# Edits to a helical minibinder for a Pedobacter PylC N-terminal domain-containing protein

The target was a PylC N-terminal domain-containing protein from Pedobacter sp., possibly a single domain of it: MKILITGGTSATALKLLKTFSAHQVILADYGEVPSFSSAAYNLVSLGDRNDDTLAHTILNNCLDLAVDAVLPLQNYEIEALAKAEVLFNEFNIEVLLPRQEILEAYFTQGENVKADEYVIFIQGEIIFSTLENEFVALQGRGENLSGAYYFAHEKLYLITI

The starting design was a 91-residue minibinder: HRRREELESELERAEDRLLAAFKNFILLFRRYKRVLRELEKEGNGGSEESRDLKAQLAEIYKEIKKTQAEVERRVEEVIEAERRLRRARRQ

Modelled complex:
Amino acid sequence: MKILITGGTSATALKLLKTFSAHQVILADYGEVPSFSSAAYNLVSLGDRNDDTLAHTILNNCLDLAVDAVLPLQNYEIEALAKAEVLFNEFNIEVLLPRQEILEAYFTQGENVKADEYVIFIQGEIIFSTLENEFVALQGRGENLSGAYYFAHEKLYLITI
Amino acid sequence: HRRREELESELERAEDRLLAAFKNFILLFRRYKRVLRELEKEGNGGSEESRDLKAQLAEIYKEIKKTQAEVERRVEEVIEAERRLRRARRQ
């Protein structure tokens, strides 16, 4: 499974590398970013940021890089990619976010929650977690969650930068 | 419990080293691109300014390769520290 992570020059993206150590990871960010290839990850540029075309820009890069999934970390990407999930799925690309109808339970535009504990789901299944919590596991399965989430104050918050 | 705390501390230090190395790598790359743009503005020839800019590019490139190798090492360190911690948490 090849995964593209946006916000790829961020401390958050680097910390998430360890959670995908069994996967091929591409870290990507807008603007001038070096092309870099290693055993653990690749680093690429997404090109120029254009808020009116975010989903298309990311989709085109996903197609060019032949990725299977995208994990958007940029706060300003979340709503656009959640809305575009059907389009990405037509190209067999998973969008690692909660589905649009439940997005507001996990994400508030302009808000950045940080925590020490976090969990990553793919289609309801935990692929990495810093905590053992039966309710978190049940919530992930019950809502068929995908994406990366901080856990704080008994709640899950979508990881964004 | 004490072992778990030691492994958590090791992971945190490894993550801090990786972040520092990665920041340096990105800064060097951006500096390289800036100097390259200045060389392109100087255009054709062997002017003293053009020679100086080429020398700067060569030095920055050497540092980029050095930091790239360091980033690779730091990534491996973080992954190993995480594996050790995960194993300890399951016991």

The site combined a helical segment of the target bearing Ala11, Leu14 and Lys18, loops bearing Thr9, Glu32 to Pro34 and Ala40, and the strand residues Phe36, Ser38, Tyr41, Leu43 and Phe128. The binder addressed it with two helices.

All structures and binding outcomes were computed, and none was measured. Each trial applied an edit to the best design so far, called the incumbent, and was judged against it.

## Helix 2 near the target's Ser38 and Thr130

Once the binder acquired E72D, its complex with the target was predicted to be much more stable. Glu72 of helix 2 had rested against the target's Ser38, whereas Asp72, with the same charge on a shorter side chain, only grazed Ser38 and Phe36. Elsewhere, the binder's Phe22 gained a contact with the target's Tyr41. Shortening the side chain may have let the aromatic surfaces settle together, although the contacts did not clearly account for so large a gain. The E72D design became the incumbent.

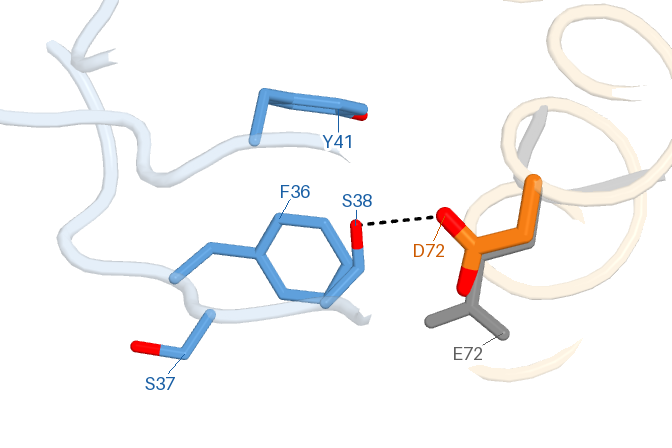
E72D with the target's Phe36, Ser37, Ser38 and Tyr41, showing the old side chain in gray, the new one in orange and target residues in blue. Here and below, any dashes link polar atoms that lie close in one sampled model; the text follows the consensus of the predictions, so the two can differ.

When it came to R89K, predicted binding stayed about where it was. Arg89, near the end of helix 2, had only brushed the target's Thr130, and Lys89 formed a hydrogen bond to that residue's backbone. A bond at an exposed edge competes with water, which may be why it added so little. The edit was not kept.

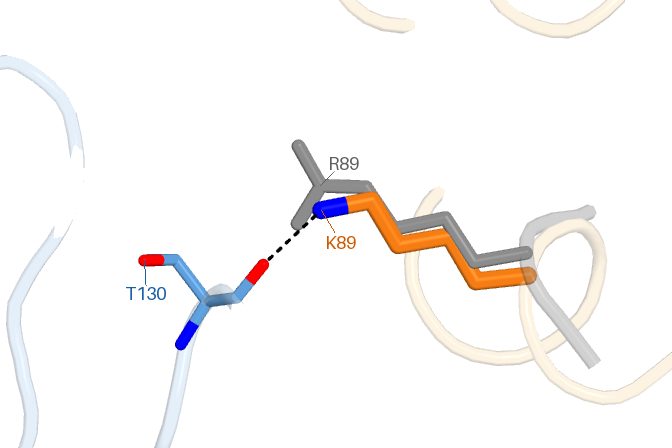
R89K beside the target's Thr130.

## Helix 1 and the surface around the target's Leu14

What F22Q produced was far weaker predicted binding. Phe22 of helix 1 had lain against the target's Thr9, Leu14, Tyr41 and Leu43, and Gln22 retained only Leu14. The pose shifted, and packing was lost between the binder's Glu15 and the target's Lys15, as well as from the binder's Leu11 and Val78 to the target's Lys18. A flexible polar amide was probably a poor substitute for a ring that filled this largely nonpolar patch and helped position the binder. Phe22 was retained.

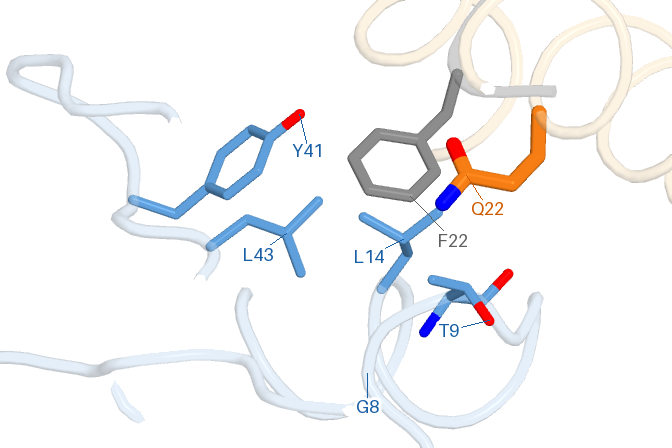
F22Q among the target's Gly8, Thr9, Leu14, Tyr41 and Leu43.

For L19K, the computed binding verdict was strongly unfavorable. Leu19 of helix 1 had touched the target's Ala11, but Lys19 found no lasting partner, and the pose again moved. The binder's Glu15 lost its contact with the target's Lys15 and traded its salt bridge to Lys18 for one to Lys114, while the binder's Leu11 also left Lys18. New contacts from the binder's Leu18 and Phe29 to the target's Ala11 and Phe36, respectively, did not compensate. A positive charge probably suited neither the nonpolar surface of Ala11 nor the nearby target lysines, and the edit was discarded.

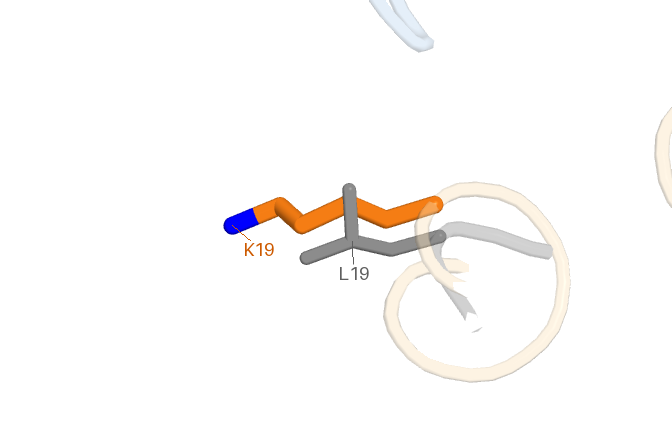
L19K with the old binder superposed on the new pose, where no target residue was near enough to be drawn.

## Around the target's Lys18, Phe36 and Tyr41

The verdict on I79F was improved predicted binding. Ile79 of helix 2 had made no persistent contact with the target, whereas Phe79 reached its Leu17, Lys18, Ser21 and Ala40. The larger ring apparently bridged a gap, covering nonpolar surface that could include the hydrocarbon stem of the lysine. The gain came despite a lost contact between the binder's Ile26 and the target's Thr9. The design carrying E72D/I79F became the incumbent.

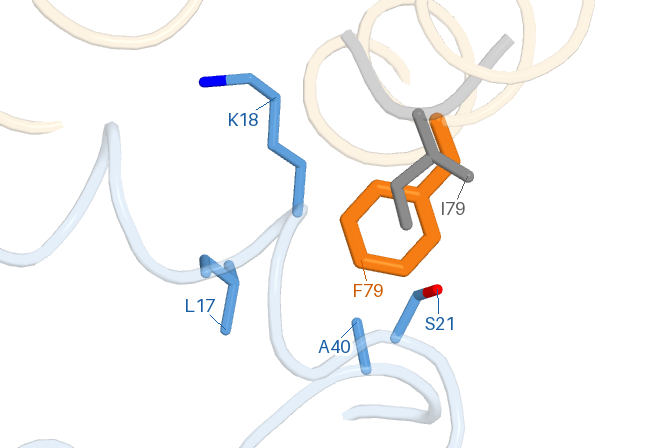
I79F with the target's Leu17, Lys18, Ser21 and Ala40.

The binder with F25I was a weaker predicted hit than the incumbent. Phe25 of helix 1 had spanned the target's Pro34 and Phe36, but Ile25 met only Phe36. New contacts from the binder's Leu19 to the target's Leu14, and from Ile26 to the target's Thr9, did not make up the difference. Aromatic rings stack well against proline, so ring shape and reach probably mattered beyond hydrophobicity alone. Phe25 stayed.

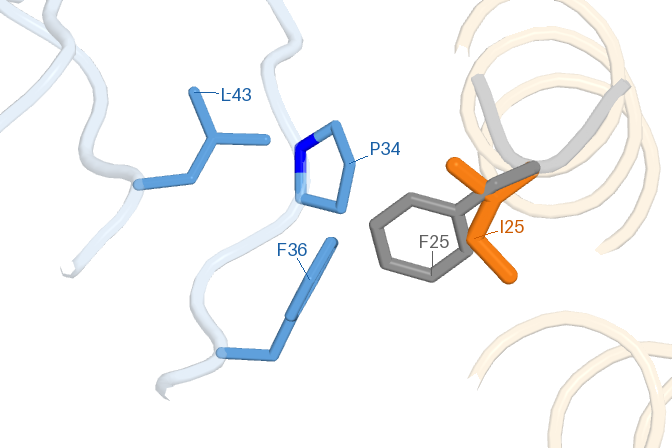
F25I near the target's Pro34, Phe36 and Leu43.

With E82F in the binder, the complex was predicted to be about as stable as before. Glu82 and Phe82, on helix 2, both lay against the target's Lys18 and Phe128, and the edit also restored the contact from the binder's Ile26 to the target's Thr9. A negative charge thus appeared dispensable here, at least when a ring covered the same partners. The incumbent was unchanged.

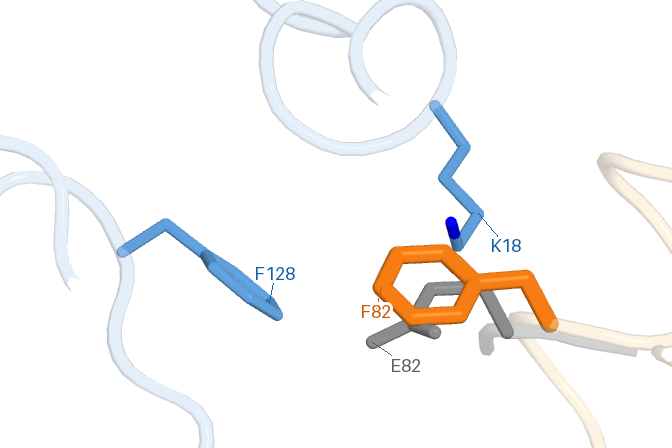
E82F with the target's Lys18 and Phe128.

In the case of V71P, modelled binding remained essentially level. Val71 of helix 2 had leaned on the target's Tyr41, which Pro71 only skimmed. The binder's Val75 picked up the target's Ala40 and Tyr41, and its Phe22 reached the target's Leu27, perhaps offsetting the loss. Proline lacks a backbone amide hydrogen and usually strains a helix, so this result was no general endorsement of it. The edit was not adopted.

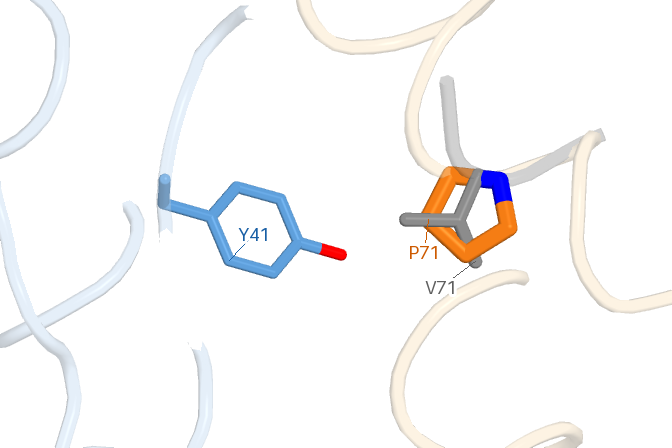
V71P beside the target's Tyr41.

E82Q produced much weaker predicted binding. Gln82 kept the contact that Glu82 had made with the target's Lys18 but lost the one with Phe128. Charge removal alone could not explain this, since uncharged phenylalanine had been tolerated. Both tolerated residues touched Phe128, suggesting that this contact mattered, although the size of the drop remained hard to explain. Glu82 was retained.

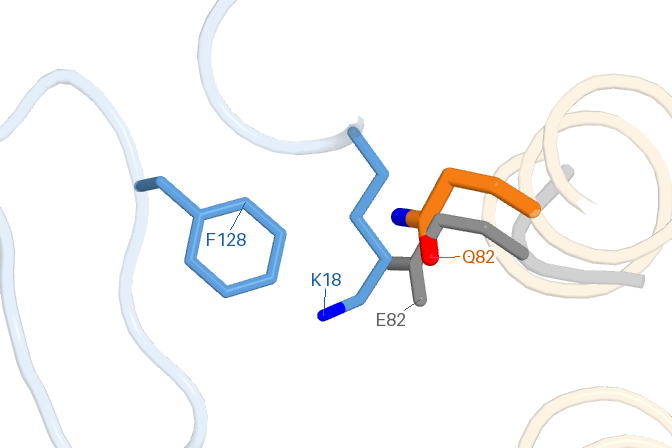
E82Q with the target's Lys18 and Phe128.

Looking at Q68N, the predicted effect on binding was unfavorable. Gln68 and Asn68, on helix 2, both contacted the target's Phe36, so the contacts offered no explanation. Asparagine is shorter and less inclined to form helices, and either property might have contributed. Gln68 remained in place.

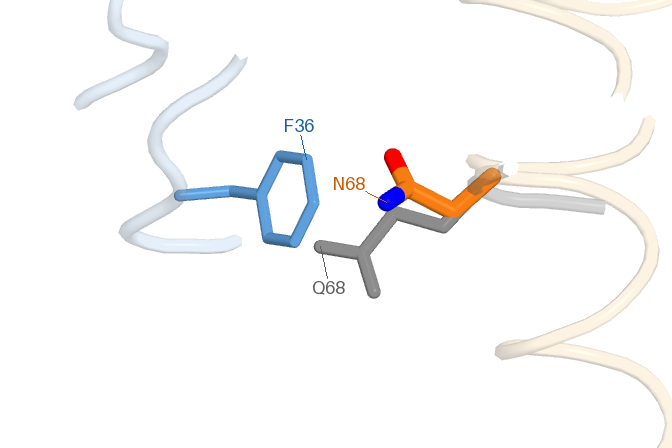
Q68N beside the target's Phe36.

The verdict on R86Q was practically unchanged predicted binding. Arg86, late in helix 2, had made only glancing contact with the target's Phe128, and Gln86 was similarly marginal against Phe128 and Ser129. The binder's Arg89 settled against the target's Thr130 without evident benefit. This edge seemed to contribute little, and the edit was set aside.

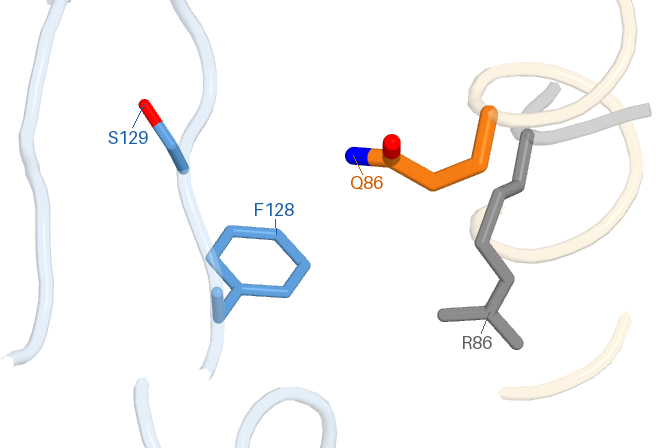
R86Q near the target's Phe128 and Ser129.

The binder with V78A was expected to bind more weakly than the incumbent. Val78 of helix 2 had pressed against the target's Lys18, while Ala78 held no stable contact. Although alanine favors helices, its methyl group was probably too small to support the lysine side chain. Val78 was kept.

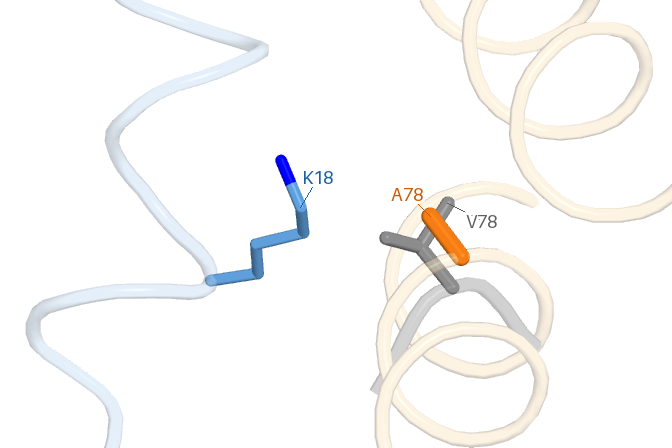
V78A beside the target's Lys18.

## The target's Glu32 loop, its Ala11 helix and positions off the interface

When the binder acquired R30V, the modelled complex became less stable. Arg30 of helix 1 had donated a hydrogen bond to the backbone of the target's Glu32. Valine, short and without a side-chain donor, lost touch with the target, and the binder's Lys33 also came away from Glu32. Long, basic side chains appeared to suit this acidic stretch of loop, and the edit was rejected.

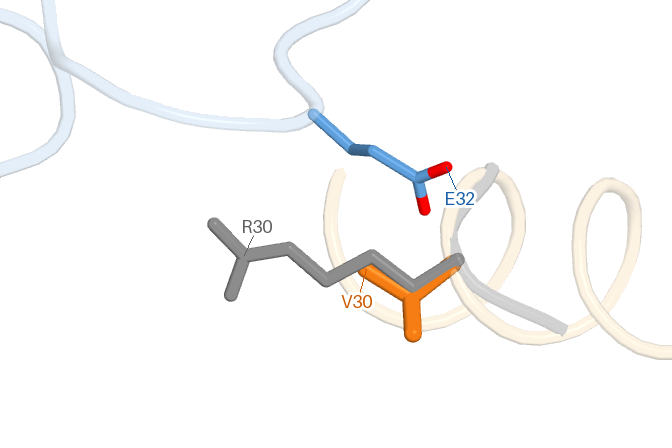
R30V near the target's Glu32.

When it came to L19I, predicted binding improved. Leu19 had contacted only the target's Ala11, whereas Ile19 also met Leu14 and Lys15, and the binder's Ile26 regained the target's Thr9. Isoleucine has the same size as leucine but branches closer to the backbone, which apparently fitted the target helix better. Together with L19K, this suggested that position 19 needed a nonpolar side chain and was sensitive to its shape. L19I joined the incumbent.

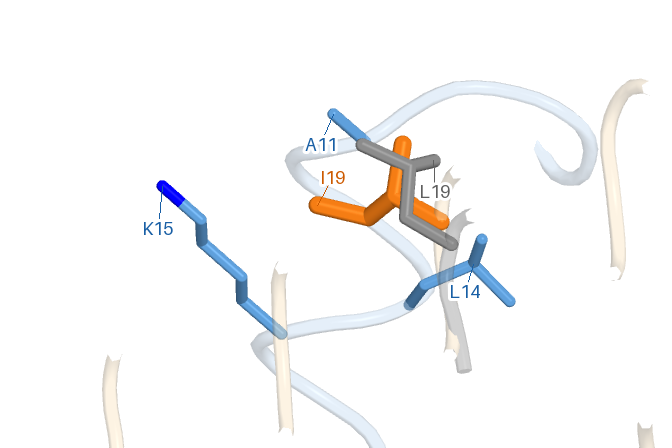
L19I with the target's Ala11, Leu14 and Lys15.

S50G left computed binding more or less unaltered. Neither Ser50 nor Gly50, in helix 2, was in sustained contact with the target, consistent with a position outside the interface. The edit was not carried forward.

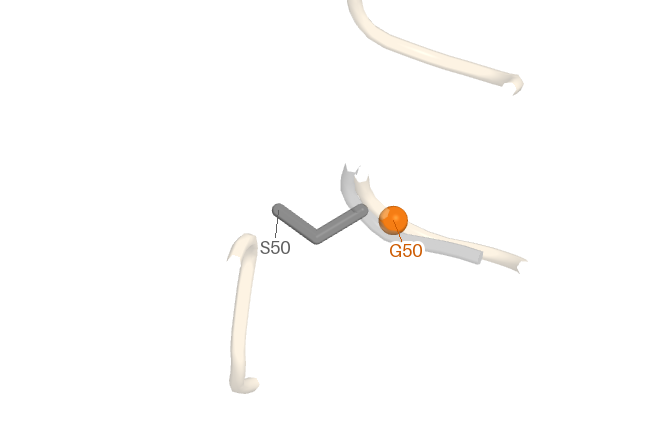
S50G, with no target residue near enough to be drawn.

## The resulting interface

The best design carried L19I/E72D/I79F and was predicted to bind far better than the starting design, with a confidently modelled interface.

Its sequence was: HRRREELESELERAEDRLIAAFKNFILLFRRYKRVLRELEKEGNGGSEESRDLKAQLAEIYKEIKKTQAEVDRRVEEVFEAERRLRRARRQ

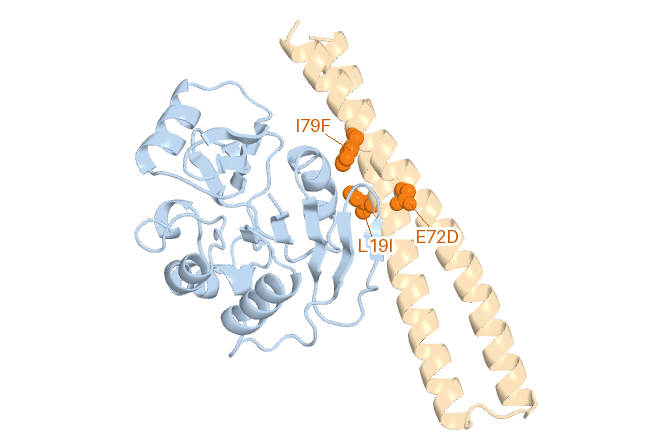
The whole final complex, with the target in pale blue, the binder in pale orange and the side chains that differ from the start as orange spheres.

On helix 1 of the binder, the predictions favored well-shaped nonpolar side chains: Ile19 against the target's Ala11, Leu14 and Lys15, Phe22 on the patch around Leu14, Tyr41 and Leu43, and Phe25 against Pro34. Further along, they favored a long hydrogen-bond donor, Arg30, at the target's Glu32, where the binder's Lys33 and salt-bridging Arg37 also lay.

On helix 2, they favored enough bulk around the target's Lys18, which was already paired with the binder's Glu15 from helix 1. Val78 and the aromatic Phe79 supplied that bulk, and position 82 did best with glutamate or phenylalanine, both of which also reached the target's Phe128. Glutamine was preferred to asparagine at position 68, and the shorter aspartate to glutamate at 72, while the edits tried at 50, 71, 86 and 89 made little difference.

The predictions argued against a positive charge at binder position 19, giving up the rings at 22 and 25, shortening the side chains at 30, 68 and 78, and glutamine at 82.